An arginine on one strand of fungal 60S ribosomal protein L12 is the most distinctive residue of this site, meeting both aromatic rings and an acidic side chain from the starting nanobody. Beyond it, the site extends across neighbouring strands, helices and loops. All structures and binding effects described here are computed, and none has been measured.

Target sequence: MPPKMDPNEIKVIHLRATGGEVGASSALAPKIGPLGLSPKKVGEDIAKATGDWKGLRVTVKLTIQNRQAAVSVVPSASSLVIKALKEPPRDRKKEKNIKHTKSVPLDEIINIARTMRFKSMAKDLKGTVKEILGTAFSTGCQVDGRSPKDVSDDIESGEIEIPEE

Starting nanobody: EVKLVESGGGLVQPGGSLRLSCAASGSLSSFLIVGWYRQTPGKQRDLVADIENEAFFQYGDSVKGRFTISRDNTKNTVYLQMNSLKPEDTAVYYCYGSDYDLEDYWGQGTQVTVSS

In silico complex, binder last:
């Protein structure tokens, strides 16, 4: 009995999208229509999956298998930092009095670093945290109400300890 | 304003190599993310590679291990070294950049054709 087509073949496509928007699907239709997917349905799924990034340009990953598409956001350090400023994460209640100042808790910076480890060339989490602090500095935000450079210096000196994981 | 201009495309045989260059008219350091997308004749634009803050790298699955992205801020240039080229790498290659406000900028594209 000859083998069937491989129904488990996985195709991956990356797109730039604006968060929360059902964007123009004209670039999408030629790529996914032949795979048996509805460009309208996929566009709606993209808008839904990117709702937490409303108005931000983000990379979206489509994982296509068995005529279905899973939609996910591919994180970038900048988008995660900016998202942290807009979302009420763990301990954002401690930052209510500084909502008018652009500050992210160090614990959130560490969580972003964990998320970004897969793209990082640093040897350990500490190195990746310092890379995220560089992004925070470039975007103009503070960390625990301090300059990200000052926080990074304290990490390098050992005054602030970073978990191994 | 800031413009991105690709060069280095052309016709190459399977197994061959090409290096694409993308020159920025302004400072390349004004971009948080720089990289390459490609689009086949069917208007399929997909990620080839990008670099964020010279620290975070990403490659498309089909090019991982064969293509290498690099940036040289002193020359305002992004490079894509493409080795072991296959016919399925045939596409228009677009340089892109995302600035610190996360606005996207695109070049006009350069054609790469891999055919015997």
């Amino acid at each position: 009995m000859p083998p069937k087509m491989d129904p488990n073949e996985i195709k991956v496509i990356h797109l730039r999208a604006t968060g929360g928007e059902v964007g123009a699907s004209s670039a999408l239709a030629p790529k996914i229509g032949p795979l048996g997917l509805s460009p309208k349905k996929v566009g709606e799924d993209i808008a839904k999956a990117t709702g937490d990034w409303k108005g931000l340009r983000v990379t979206v990953k489509l994982t296509i298998q068995n005529r279905q598409a899973a939609v996910s956001v591919v994180p970038s350090a900048s988008s995660l930092v900016i998202k942290a400023l807009k979302e009420p994460p763990r301990d954002r209640k401690k930052e209510k009095n500084i909502k008018h100042t652009k500050s992210v808790p160090l614990d959130e910076i560490i969580n972003i670093a964990r998320t970004m480890r897969f793209k990082s060339m640093a040897k350990d989490l500490k190195g990746t945290v310092k890379e995220i602090l560089g992004t925070a500095f470039s975007t103009g935000c503070q960390v625990d109400g301090r300059s990200p450079k000052d926080v990074s210096d304290d990490i390098e000196s050992g005054e602030i300890e970073i978990p191994e994981e | 304003e800031v413009k991105l201009v690709e060069s280095g495309g052309g016709l190459v045989q399977p197994g061959g190599s090409l290096r694409l260059s993308c020159a920025a008219s302004g400072s390349l350091s004004s971009f948080l993310i720089v990289g390459w997308y490609r689009q086949t004749p069917g208007k399929q634009r997909d990620l080839v590679a990008d670099i964020e803050n010279e620290a975070f790298f990403q490659y498309g699955d089909s090019v991982k291990g064969r293509f290498t992205i690099s940036r040289d801020n002193t020359k305002n240039t992004v490079y894509l070294q493409m080795n072991s080229l296959k016919p399925e790498d045939t596409a228009v290659y677009y340089c892109y950049g995302s600035d610190y406000d996360l606005e996207d900028y695109w070049g006009q594209g350069t054609q790469v054709t891999v055919s015997s």

Residues are numbered sequentially along each chain, without an antibody numbering scheme, which makes that arginine target R16. All mutations are in the binder. Each variant is made from, and compared with, the parent sequence, meaning the best design so far.

## Variant 1: E52->L/S98->A

Binder E52, in CDR2, lies against target S76 and A77, and forms hydrogen bonds with the backbone of A77 and S78 and the S78 side chain. Binder S98, in CDR3, only grazes target R16. Replacing both is predicted to be severely damaging, and no reliable pose emerges. Leucine cannot supply the glutamate's hydrogen bonds, a likely cause, although the two mutations are not separated here.

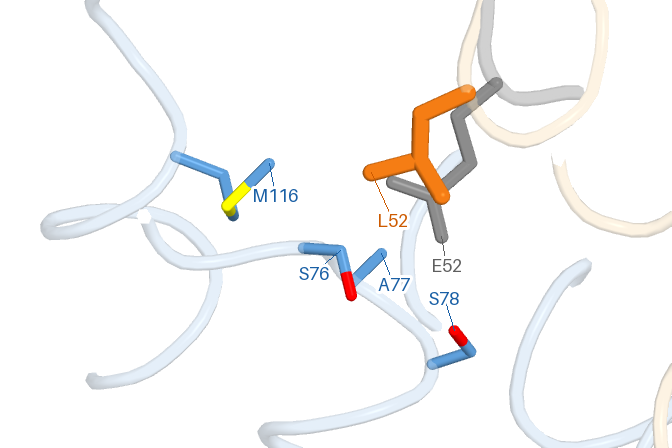
E52->L is overlaid on the parent pose, with the old side chain gray, the new one orange, and target S76, A77, S78 and M116 blue. Only one of the repeated predictions is pictured each time, with dashes for its possible hydrogen bonds; a bond that most other predictions lack is treated as absent in the text.

## Variant 2: E52->M/Y96->M

Methionine replaces both E52, the partner of target A77 and S78, and CDR3 residue Y96, which has no steady contact. Predicted affinity falls sharply, and the binder's placement becomes uncertain. Methionine has roughly the reach of glutamate, so length and flexibility alone seem insufficient, though Y96->M may contribute.

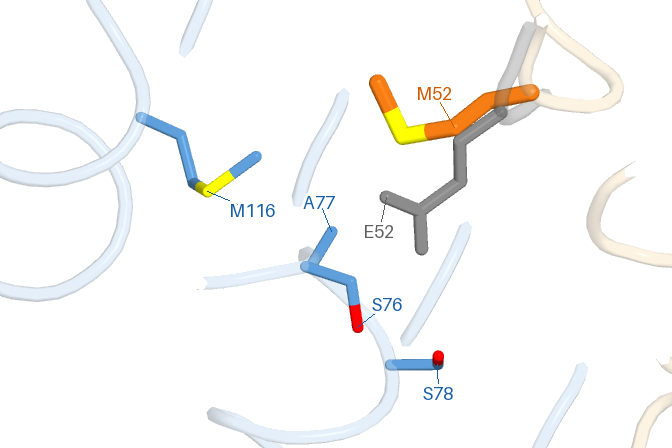
E52->M is overlaid on the parent pose beside target S76, A77, S78 and M116.

## Variant 3: E52->Y

This time the only change is to the glutamate facing target S76, A77 and S78. The variant ranks far worse and has no convincing bound arrangement, so a mutation at position 52 is enough by itself. A carboxylate suits the exposed backbone NH groups at the start of a helix, and the bulky, neutral tyrosine probably cannot reproduce that fit.

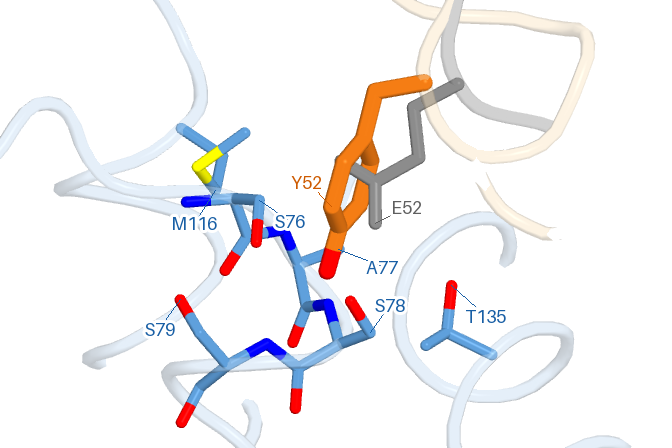
E52->Y is placed on the parent pose among target S76, A77, S78, S79, M116 and T135.

## Variant 4: L32->V

Binder L32, in CDR1, rests against target S78. Shortening it to valine is predicted to be advantageous. V32 keeps that contact, and binder Y96 now settles against target R16. The smaller side chain may let nearby residues adjust, but the contacts do not establish how. This variant becomes the parent sequence.

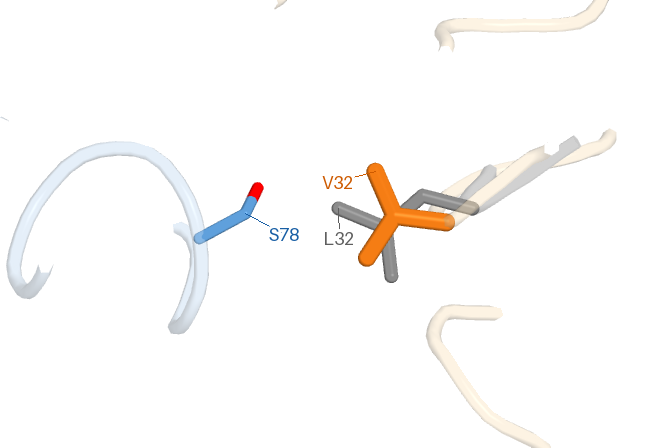
L32->V is shown next to target S78.

## Variant 5: E52->Y

With V32 in place, tyrosine again replaces the glutamate that hydrogen-bonds to target A77 and S78. The mutation is predicted to weaken binding greatly, leaving no dependable pose. Valine at position 32 apparently does nothing to relieve the need for those bonds.

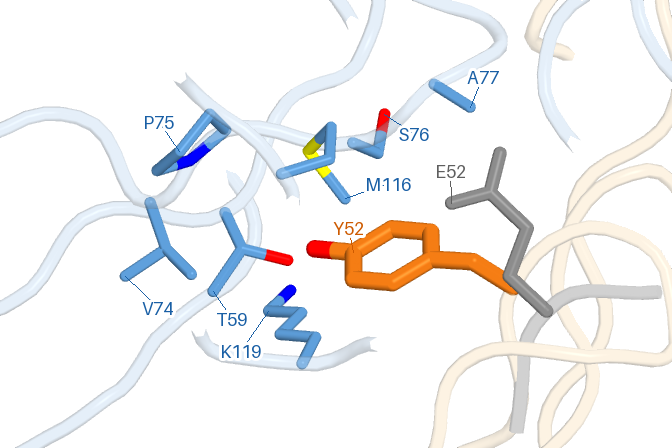
E52->Y is superimposed on the parent pose near target V74, S76, A77, M116 and K119.

## Variant 6: S98->Y/D101->F

Two polar CDR3 residues become aromatic. In the parent sequence, S98 hydrogen-bonds to target R16, while D101 just brushes target L56. The pair ranks worse.

Y98 lies against target R57, and F101 has only glancing contact with target R92, N97 and I98. Binder Y96 gains a hydrogen bond to R16, but binder W106 loses its contact with that arginine, and binder L102 leaves target L56 and S79. The added bulk may displace CDR3.

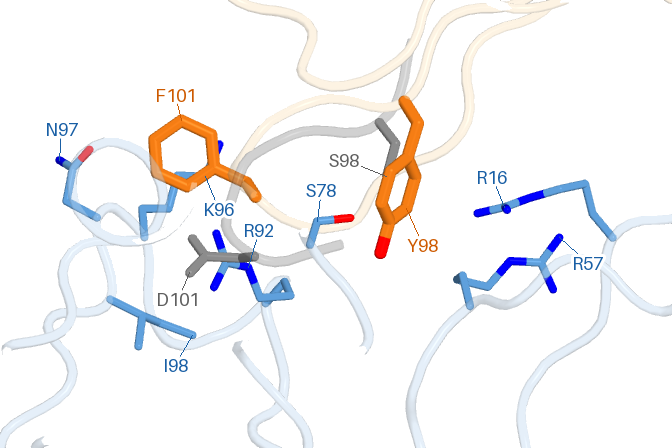
S98->Y/D101->F is shown with target R16, R57, R92, N97 and I98.

## Variant 7: E52->T/Y100->Q

Threonine replaces E52 beside target A77 and S78. Glutamine replaces Y100, a CDR3 residue that touches and hydrogen-bonds to target S138. Predicted affinity drops steeply, and the complex cannot be modelled with confidence. Although polar, threonine is uncharged and probably too short to stand in for glutamate. The share due to Y100->Q is unknown.

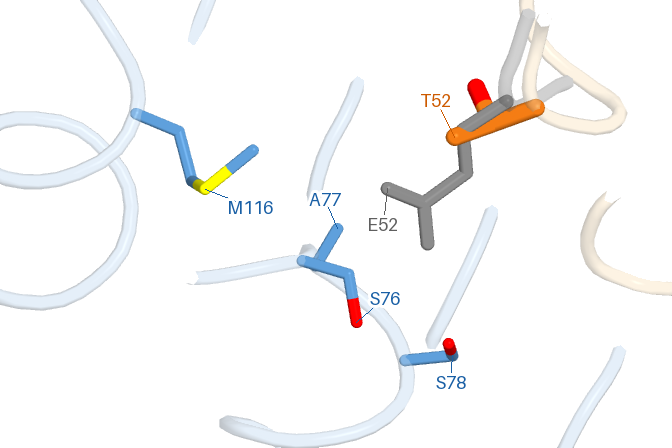
E52->T is overlaid on the parent pose beside target S76, A77, S78 and M116.

## Variant 8: E52->L/L102->M

Leucine takes the place of E52 at target A77 and S78. Methionine replaces CDR3 residue L102, which nestles against target L56, S79 and I82. Together they are predicted to be highly damaging, with no trustworthy pose. Losing the glutamate could account for this, so little can be learned about M102.

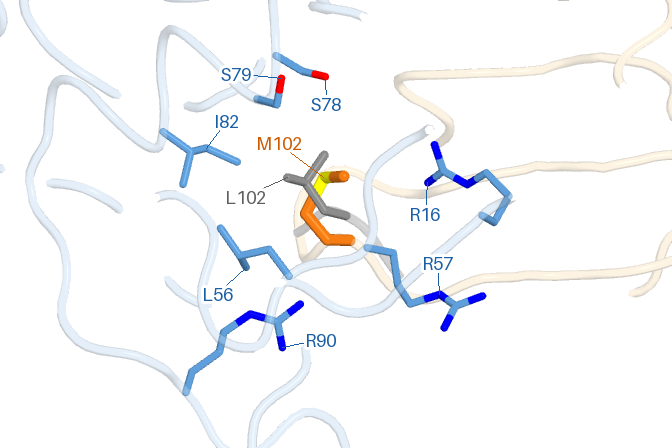
L102->M is placed on the parent pose near target L56, R57, S79 and I82.

## Variant 9: E52->Y/A55->I

Both mutations enlarge CDR2 side chains: E52 bonds to target A77 and S78, and A55 touches target E131 on another helix. This variant ranks far below the parent sequence, and its position on the target is unresolved. E52->Y behaves this way alone, so isoleucine offers no evident rescue, and its own effect stays hidden.

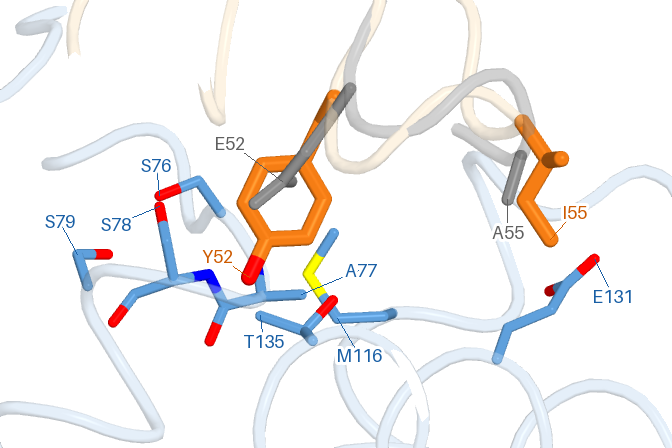
E52->Y/A55->I is superimposed on the parent pose with target S76, A77, S78, E131 and T135.

## Variant 10: S98->Y

The serine that hydrogen-bonds to target R16 now becomes tyrosine on its own. Binding is predicted to weaken markedly. Y98 again meets target R57, and binder Y96 gains a hydrogen bond to R16. Meanwhile, binder W106 loses R16 and binder L102 loses target S79 and I82. A large ring here probably disrupts more packing than it adds.

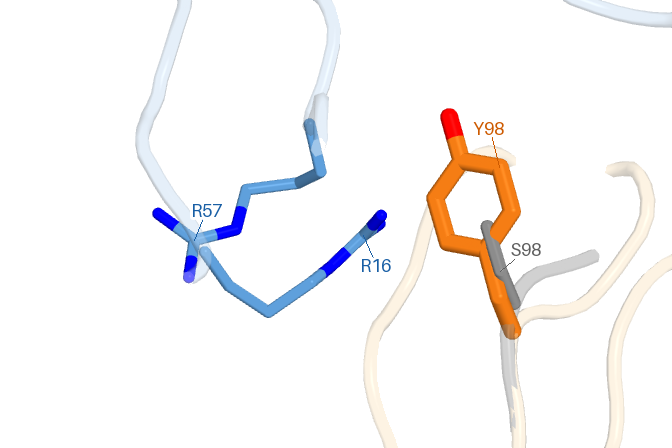
S98->Y is shown with target R16 and R57.

## Variant 11: D101->F

Binder D101, in faint contact with target L56, becomes phenylalanine. The mutation is predicted to be tolerated, with essentially no change in rank. F101 finds no steady partner, which may explain its neutrality and points to S98->Y as the liability in variant 6. The parent sequence keeps D101.

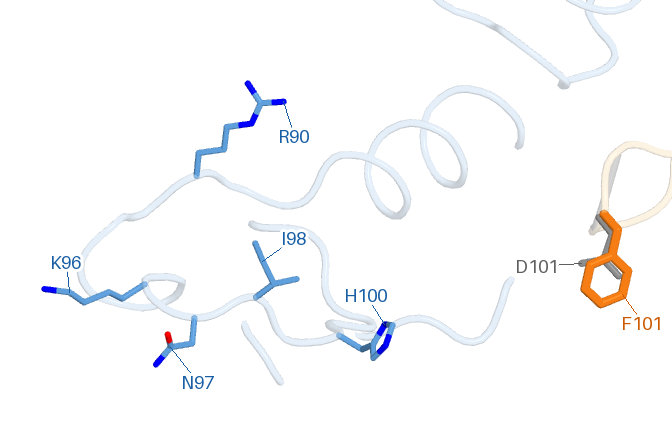
D101->F is shown with target R90, K96, N97, I98 and H100.

## Variant 12: V32->L/D104->E

V32, against target S78, reverts to leucine. CDR3 residue D104, which forms salt bridges with target R16 and R57 and also lies against R57, grows by one methylene group. Predicted affinity falls a long way.

L32 still touches S78, and E104 keeps the salt bridges but not the close fit against R57. Binder Q44 gains a hydrogen bond to the backbone of target K31, while binder F56, L102 and W106 lose target T128, S79 and R16, respectively. Undoing variant 4 presumably explains part of the fall, and the longer acid may also push the surfaces out of register.

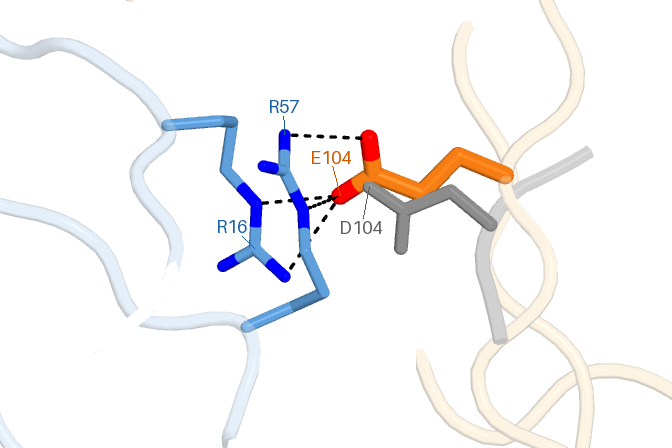
D104->E is shown with target R16 and R57.

## Variant 13: F56->D/S98->K

Binder F56, in CDR2, occupies a pocket lined by target A77, M116, K119, S120, T128, E131 and I132, while binder S98 bonds to target R16. Making both charged is predicted to be very damaging, and no credible pose results. Aspartate would put a negative charge in a partly hydrophobic pocket near E131, and lysine would put a positive one beside R16. Either could be responsible.

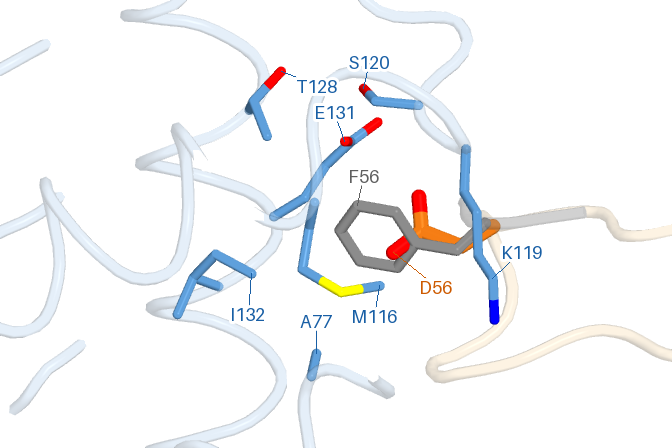
F56->D is overlaid on the parent pose among target A77, M116, K119, E131 and I132.

## Variant 14: Q58->Y/Y100->E

Binder Q58, in CDR2, leans on target K119, and binder Y100 touches and hydrogen-bonds to target S138. With both replaced, predicted affinity rises.

Y58 retains K119, reaches target H14, V74 and F118, and hydrogen-bonds to H14. E100 only skims S138, and binder V32 loosens from target S78. Tyrosine's ring and hydroxyl suit this mixed polar and hydrophobic patch, a plausible source of the gain, but neither mutation is tested alone. Both enter the parent sequence.

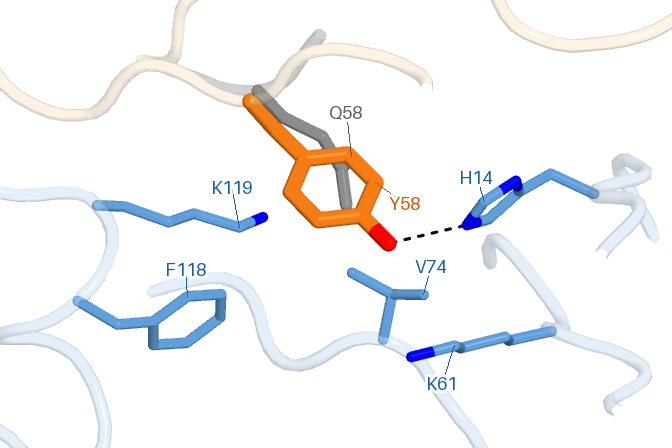
Q58->Y is shown among target H14, K61, V74, F118 and K119.

## Variant 15: V32->L/D99->W

V32, now only marginally in contact with target S78, returns to leucine. Tryptophan replaces D99, a CDR3 residue with no stable target partner. The combination is predicted to strengthen binding.

L32 merely grazes target S78 and S138, and W99 makes no lasting contact. However, binder D101 gains a hydrogen bond to S78 and takes over a backbone-to-backbone hydrogen bond with target R57 from binder L102, which also leaves target L56 and S79. The mutated residues' own contacts do not explain the gain, which may come from a rearranged CDR3. Both mutations are kept.

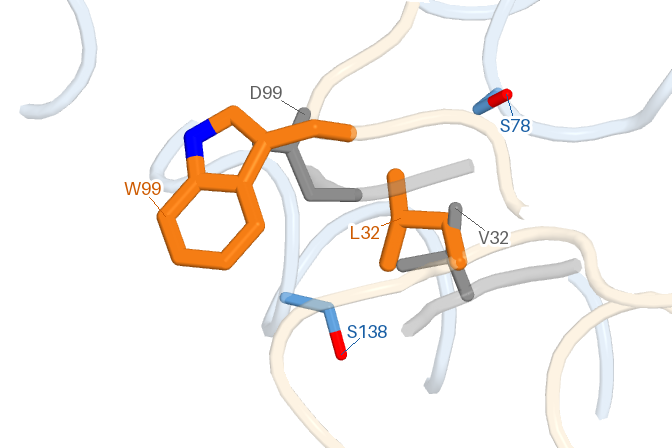
V32->L/D99->W is shown with target S78 and S138.

## The resulting design

Variant 15 is the best design overall and ranks far better than the start. It carries Q58->Y/D99->W/Y100->E, with position 32 back at its original leucine.

Final nanobody: EVKLVESGGGLVQPGGSLRLSCAASGSLSSFLIVGWYRQTPGKQRDLVADIENEAFFYYGDSVKGRFTISRDNTKNTVYLQMNSLKPEDTAVYYCYGSWEDLEDYWGQGTQVTVSS

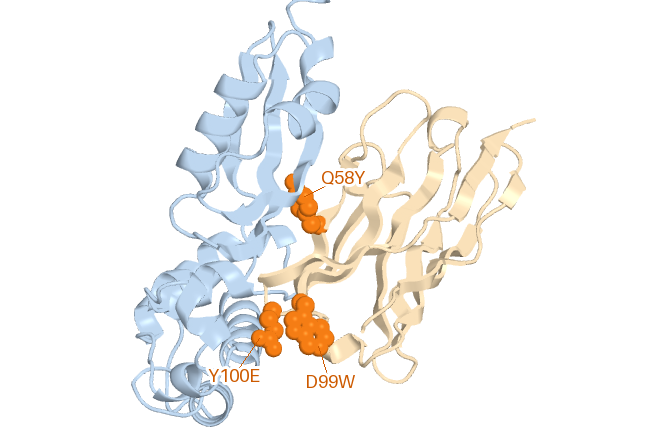
The whole final complex has the target in pale blue, the binder in pale orange, and the side chains from Q58->Y/D99->W/Y100->E as orange spheres.

## What this target wants from a binder

The predictions favor an interface anchored by CDR2. The clearest preference is for glutamate at binder position 52, bonded to target A77 and S78. The modelled contacts also support a hydrophobic ring at 56, in the pocket around target M116 and I132, and tyrosine at 58, spanning target H14, V74, F118 and K119.

Around target R16 and R57, the favored binder residues are a small polar serine at 98, a short aspartate at 104, and aromatic Y37, Y96 and W106 against R16. The choice of valine or leucine at 32 may depend on its neighbours, and W99 and E100 are supported only as members of paired mutations.

The predictions argue most directly against replacing E52 or placing a bulky ring at 98. On the less certain evidence of paired mutations, they also discourage lengthening D104 and introducing charge at 56 or 98.